Side-chain swaps in a nanobody against a Drosophila MADF domain-containing protein

The target is a MADF domain-containing protein from Drosophila: MSLDNHFHKVRHYYPGILTNVRHVLSSGKCTSPKHTMTLSQIRAGYRELTNERFPNMGDPRLELCFLLSAPYIACFANKHGTFHFYIVPHADN

The starting nanobody, numbered sequentially along the chain, is: DVQLVESGGGLVQAGGSLRLSCAASGFTSDELLAYWGRQAPGKGREWVSGIYSIGGNIAYASSVKGRFTISRDNAKNTLYLQMNNLKPEDTALYYCARVVIDLSSGTVSEYWGQGTQVTVSS

The two are predicted to dock like this:
Amino acid sequence: MSLDNHFHKVRHYYPGILTNVRHVLSSGKCTSPKHTMTLSQIRAGYRELTNERFPNMGDPRLELCFLLSAPYIACFANKHGTFHFYIVPHADN
Amino acid sequence: DVQLVESGGGLVQAGGSLRLSCAASGFTSDELLAYWGRQAPGKGREWVSGIYSIGGNIAYASSVKGRFTISRDNAKNTLYLQMNNLKPEDTALYYCARVVIDLSSGTVSEYWGQGTQVTVSS
Repeated sequence: MSLDNHFHKVRHYYPGILTNVRHVLSSGKCTSPKHTMTLSQIRAGYRELTNERFPNMGDPRLELCFLLSAPYIACFANKHGTFHFYIVPHADN
Repeated sequence: DVQLVESGGGLVQAGGSLRLSCAASGFTSDELLAYWGRQAPGKGREWVSGIYSIGGNIAYASSVKGRFTISRDNAKNTLYLQMNNLKPEDTALYYCARVVIDLSSGTVSEYWGQGTQVTVSS
């Protein structure tokens, strides 16, 4: 089993999951490194949007990689290792 | 048999440059993230820069953005950190790390090396 296949199964079980995250970030105007959400804030926004919890994958580092499998999601980490997320145009700018 | 070996540290004057290397071997699990961290004397560990396996995304701590560049050579299984315009506050033990997942068990594991010392004199 590959990581791509694992994430494909997640998207199958939760249809629209990454599109919903895109909407959460867009609603928060999270479009640059100056305006971002943490994973905690994404989870809260996801619940408000969908009335469902963003799935727990057992480890936040796996959830991080899942989010970054979307080409329109970017992140950075502060010096404490807290990741901040925002949306960007697709890679072909 | 997992092994991470850092090299390239040393003493350098402020404004100087160093390139750190981290050779990896023995990994059989899927990689989630490869990153550099550092620990300065009397301070806690700091996350410096990382490369995510999906999408190849790169992130930097704000304190090093624009001065440090992370890169990798997958053929050599080696992670690099190019450090430019070094400052005394960059003095630290620099270590690399790999975060991997065993998809059959769902277990996420983190491995790190012993580190390489960087000392920046004023």

Every structure and every effect on binding described here comes from computational prediction, not from measurement.

The first variant swaps the binder's serine 53 to threonine in CDR2 and valine 108 to alanine in CDR3. Ser53 has no steady contact, while Val108 rests against target Asp59. The variant ranks lower than the starting design, which remains the current lead. No reliable pose emerges, and neither swap can be blamed alone.

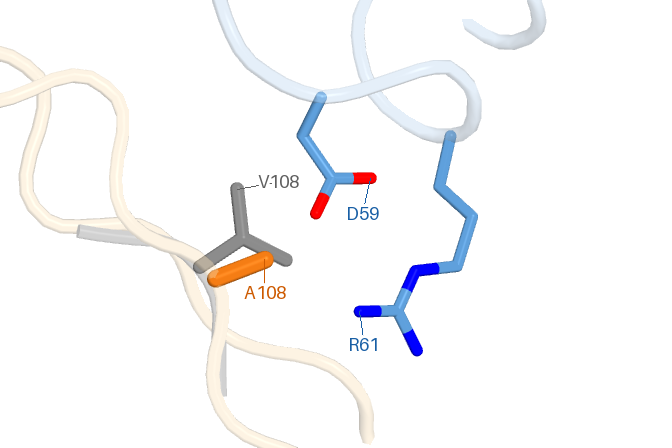
Valine 108 to alanine beside target Asp59 and Arg61, with the old side chain gray, the new one orange and target residues blue. Here and below, any dashes link polar atoms that lie close in one sampled model; the description keeps to bonds found in a majority of the models.

Next, aspartate 30 to serine is paired with alanine 34 to methionine, both in CDR1. Asp30 grazes target Met1, Ser2 and Leu3, and Ala34 has no consistent partner. Predicted affinity decreases. The binder's placement becomes uncertain, and the sparse original contacts do not explain why.

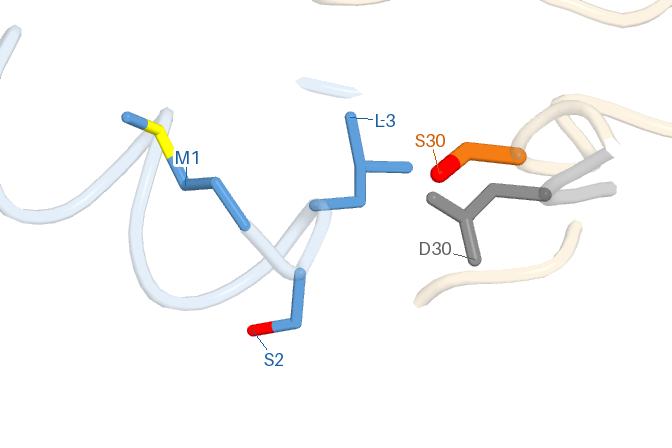
Aspartate 30 to serine near target Met1, Ser2 and Leu3.

Leucine 103 to aspartate changes a CDR3 residue nestled against target Met1, Ser2, Leu3 and His6. This variant ranks far lower. It has no dependable pose, but putting a charge on a partly nonpolar patch is probably costly.

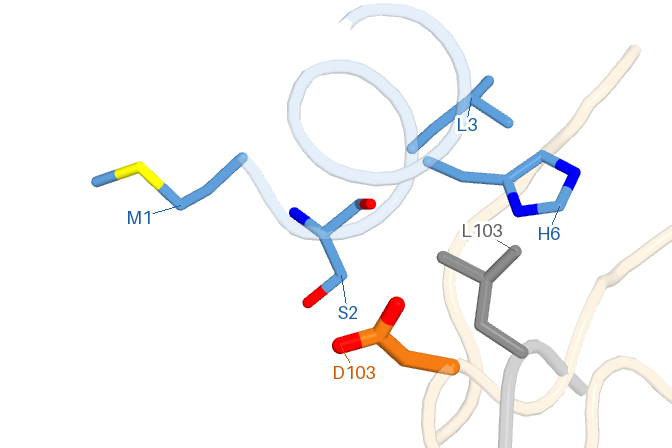
Leucine 103 to aspartate beside target Met1, Ser2, Leu3 and His6.

Another variant combines leucine 103 to phenylalanine, at that same patch, with glutamate 110 to lysine. Glu110, also in CDR3, forms a salt bridge with target Arg61. Predicted affinity decreases sharply, and the complex cannot be modelled with confidence. Charge repulsion, the ring's bulk or both could be responsible.

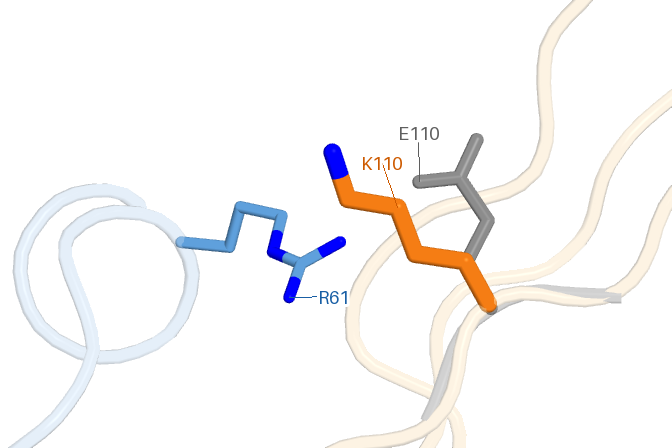
Glutamate 110 to lysine near target Arg61, with the variant laid onto the earlier pose.

Aspartate 30 to phenylalanine returns to the CDR1 position that skims the start of the target chain. The result ranks far lower, with no trustworthy pose. Both variants lacking Asp30 lose ground, so the aspartate may matter more than its light contacts suggest.

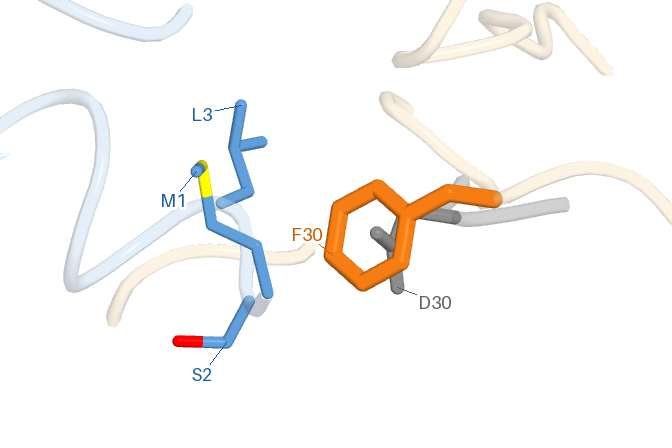
Aspartate 30 to phenylalanine near target Met1, Ser2 and Leu3.

Also in CDR1, leucine 32 to tyrosine replaces a side chain lying against target Leu3, Leu62 and Cys65. A large decrease in predicted affinity follows. The new contacts are uncertain, but this nonpolar site plausibly lacks room for a ring tipped with a hydroxyl.

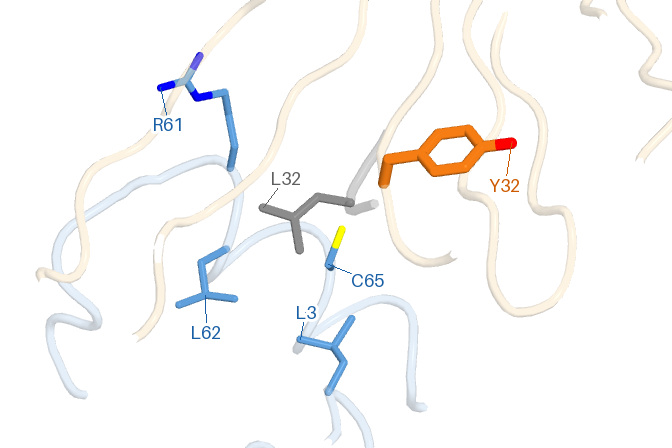
Leucine 32 to tyrosine, laid onto the earlier pose, among target Leu3, Arg61, Leu62 and Cys65.

Tyrosine 52 to valine in CDR2 comes with valine 108 to glycine. Tyr52 touches target Leu64, Leu68 and Phe83, and Val108 meets target Asp59. The pair ranks lower. Val52 reaches only target Cys65 and Leu68, while the Gly108 backbone hydrogen-bonds to Asp59. Binder Leu33 gains target Cys65, and Leu103 loses target Ser2. Reduced packing by either smaller residue could account for the decline.

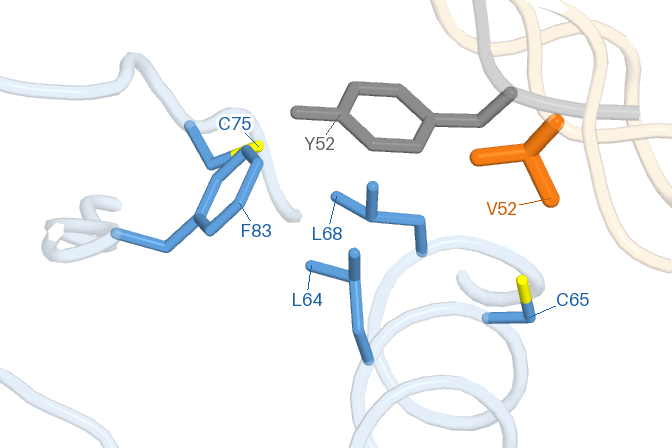
Tyrosine 52 to valine among target Leu64, Cys65, Leu68, Cys75 and Phe83.

Two CDR2 neighbours change together, asparagine 57 to glutamate and isoleucine 58 to threonine. Asn57 leans on target Leu68, and Ile58 just brushes target Cys75. Predicted affinity decreases greatly. Without a credible pose, the effects of the added charge and the lost nonpolar bulk remain unclear.

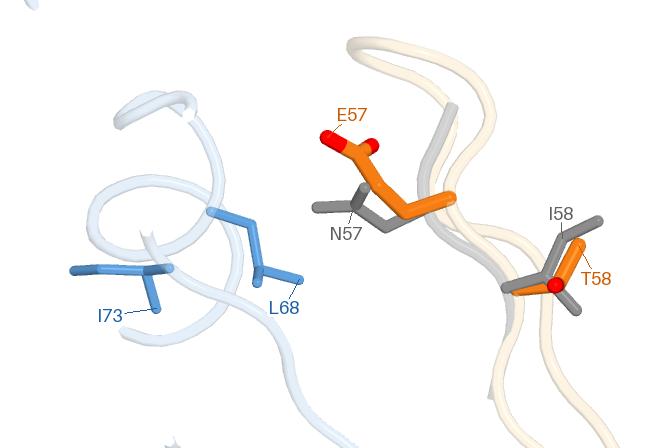
Asparagine 57 to glutamate and isoleucine 58 to threonine, laid onto the earlier pose, near target Leu68 and Ile73.

Isoleucine 54 to valine shortens a CDR2 side chain that contacts target Leu3, Phe7 and Ser69. The ranking is essentially unchanged, and the starting design stays the current lead. Val54 keeps those partners, although binder Asn57 slips off target Leu68. The extra carbon appears dispensable.

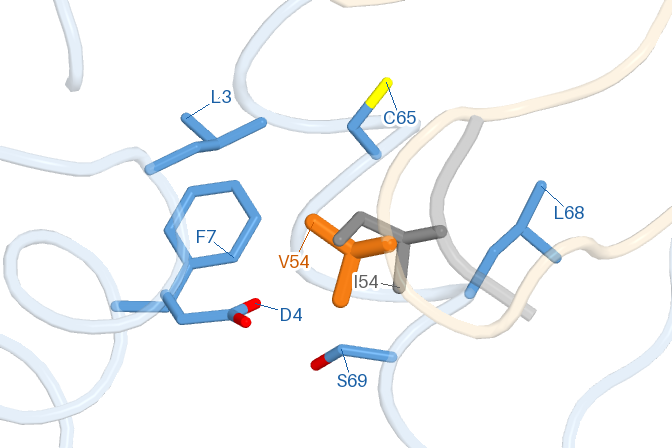
Isoleucine 54 to valine beside target Leu3, Phe7 and Ser69.

Tyrosine 52 to phenylalanine removes the hydroxyl from the ring facing target Leu64, Leu68 and Phe83. This variant ranks higher and becomes the current lead. Phe52 retains those contacts and adds target Cys65. The hydrophobic patch seems to suit a full-sized ring with no polar group to bury.

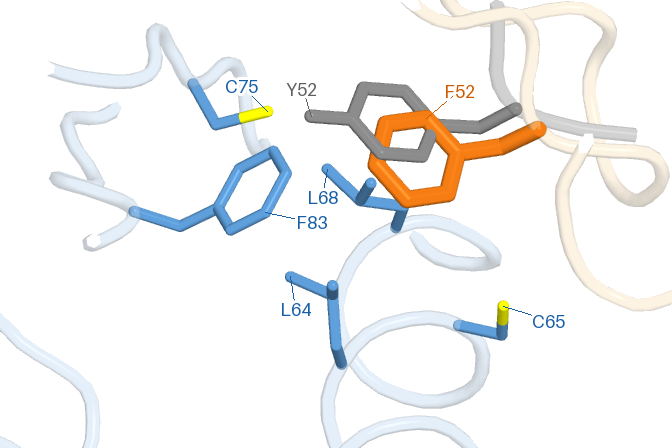
Tyrosine 52 to phenylalanine among target Leu64, Cys65, Leu68, Cys75 and Phe83.

On that background, glutamate 110 to arginine alters the binder's salt-bridge partner for target Arg61. Predicted affinity decreases steeply, and no convincing pose is found. As with the earlier lysine, a positive charge near the target's arginine is the likely trouble.

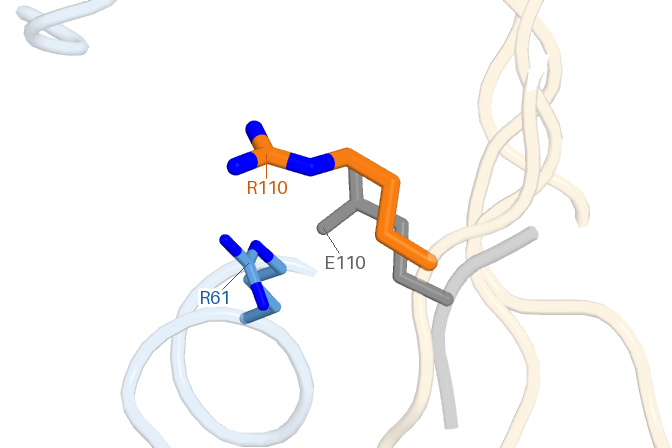
Glutamate 110 to arginine near target Arg61.

In CDR3, isoleucine 101 to glutamine accompanies leucine 103 to methionine. Ile101 touches target Leu62, and Leu103 covers the target's N-terminal patch. The variant ranks far lower. Gln101 still meets Leu62, but Met103 holds only target Met1 and Ser2, giving up Leu3 and His6. Framework Trp47 loses its backbone hydrogen bond with target Lys79 and its contact with Gly81. These losses apparently outweigh new contacts from binder Asp30, Ala59 and Val108, though the two swaps cannot be separated.

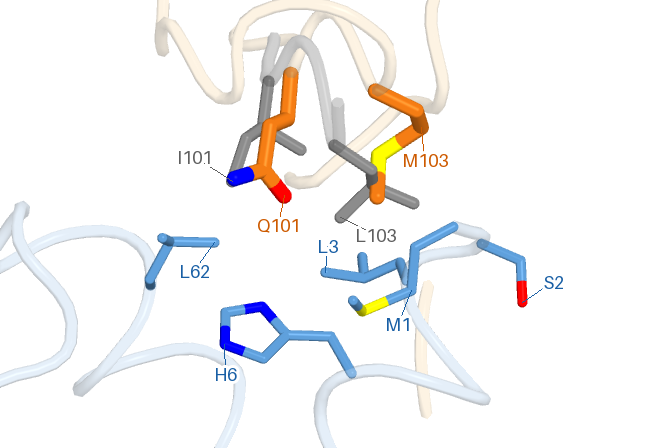
Leucine 103 to methionine and isoleucine 101 to glutamine beside target Met1, Ser2, Leu3, His6 and Leu62.

Isoleucine 54 to threonine is tried with alanine 59 to methionine in CDR2. In the current lead, Ile54 contacts target Leu3, Asp4, Phe7 and Ser69, while Ala59 lightly touches target Cys75, Phe76, Ala77 and Phe83. Predicted affinity decreases. Thr54 keeps Leu3 and Phe7 and hydrogen-bonds to the target's Cys65 backbone, and Met59 settles against Cys75, Phe76 and Phe83. Binder Asn57 loses a hydrogen bond to the target's Leu68 backbone. Polarity at 54 or bulk at 59 may unsettle the loop.

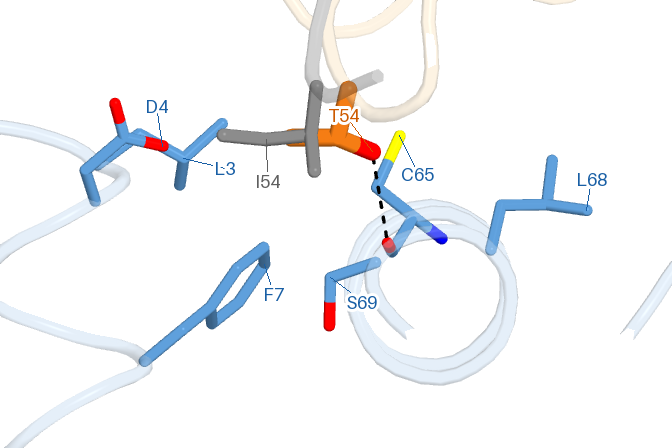
Isoleucine 54 to threonine among target Leu3, Asp4, Phe7, Cys65, Leu68 and Ser69.

Valine 99 to tryptophan enlarges a CDR3 residue whose only partner is target Arg61. Predicted affinity increases, and the swap joins Phe52 in the current lead. Trp99 keeps Arg61 and extends to target Leu64 and Phe83. Binder Asp30 also gains a hydrogen bond to the target's Leu3 backbone, and Val108 now touches Arg61. The broad indole probably fills space that valine leaves empty.

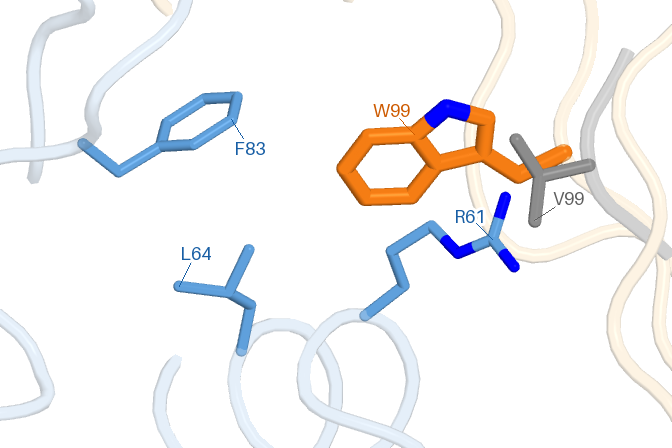
Valine 99 to tryptophan beside target Arg61, Leu64 and Phe83.

Leucine 32 to isoleucine is then combined with asparagine 57 to lysine. Leu32 sits against target Leu3, Leu62 and Cys65, and Asn57 against target Leu68. The variant ranks higher, so both swaps pass into the current lead. Ile32 keeps Leu62 and Cys65, and binder Ile54 gains Cys65. Lys57 still lies along Leu68 and hydrogen-bonds to the target backbone at Leu68, Ala70 and Ile73. An amino group surrounded by carbonyl oxygens is an attractive explanation, but Ile32 may contribute too.

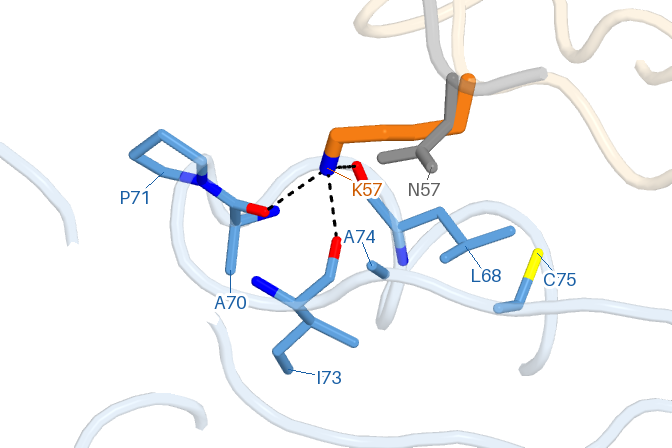
Asparagine 57 to lysine near target Leu68, Ala70 and Ile73.

Lysine 57 to phenylalanine puts a ring in place of the side chain bonded to those target carbonyls. It ranks lower, and Lys57 stays. Phe57 contacts target Leu68, Ala74 and Cys75, but its ring cannot donate those hydrogen bonds, which is probably the main cost. Binder Phe52 and Ala59 also shed contacts, although Glu110 regains a salt bridge to target Arg61 that the current lead lacks.

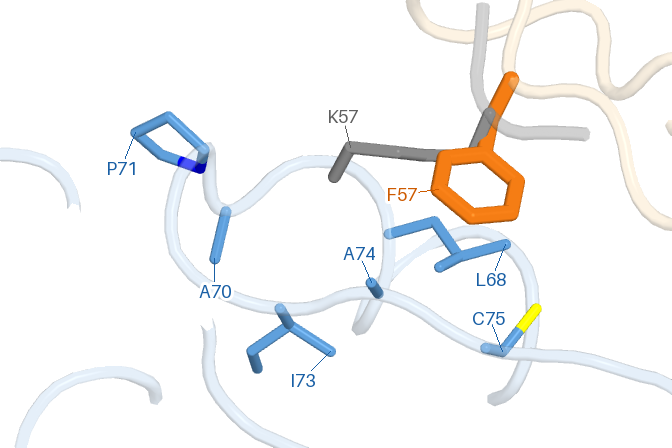
Lysine 57 to phenylalanine near target Leu68, Ala70, Pro71, Ile73, Ala74 and Cys75.

Valine 108 to serine changes the CDR3 residue now resting on target Asp59 and Arg61. Predicted affinity decreases by a wide margin. Ser108 hydrogen-bonds to both, and the Glu110 salt bridge returns. However, binder Asp30 loses its bond to target Leu3, Ile32 trades target Leu62 for Arg61, and Phe52 leaves target Leu64. The added polar contacts seem not to repay the losses elsewhere.

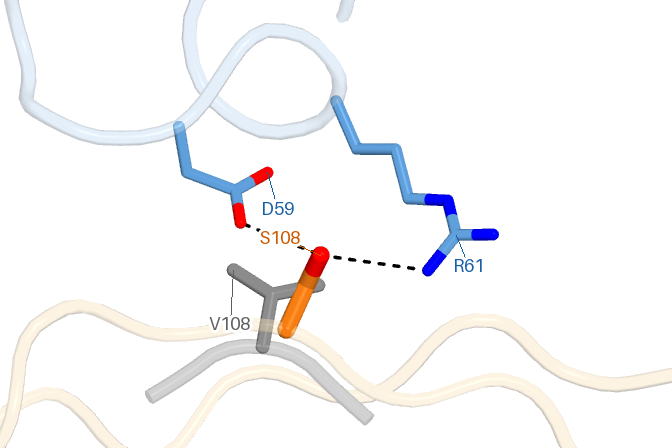
Valine 108 to serine beside target Asp59 and Arg61.

The best design overall carries Ile32, Phe52, Lys57 and Trp99, ranks far higher than the start and has a confidently predicted interface: DVQLVESGGGLVQAGGSLRLSCAASGFTSDEILAYWGRQAPGKGREWVSGIFSIGGKIAYASSVKGRFTISRDNAKNTLYLQMNNLKPEDTALYYCARWVIDLSSGTVSEYWGQGTQVTVSS

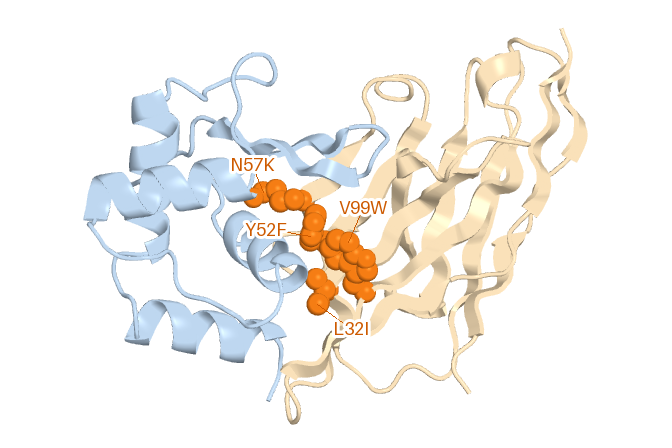
The final complex, with the target pale blue, the binder pale orange and side chains that differ from the start as orange spheres.

The predictions favor a binder that covers this target's nonpolar surfaces with closely fitting side chains. Aromatic rings at binder positions 52 and 99 suit the target helix running from Arg61 to Leu68. Aliphatic residues at 32, 54, 101 and 103 cover that helix and the target's N-terminal segment, and valine is preferred at 108. Among polar contacts, the favored design directs Lys57 and Asp30 at the target backbone, while framework Trp47 and Tyr60 make backbone hydrogen bonds with target Lys79 and Ala77, respectively.

The predictions disfavor a positive charge at binder position 110, aspartate at 103, the aromatic rings tried at 30, 32 and 57, and a smaller or polar residue at 108. They also caution against gaining hydrogen bonds at the expense of hydrophobic packing.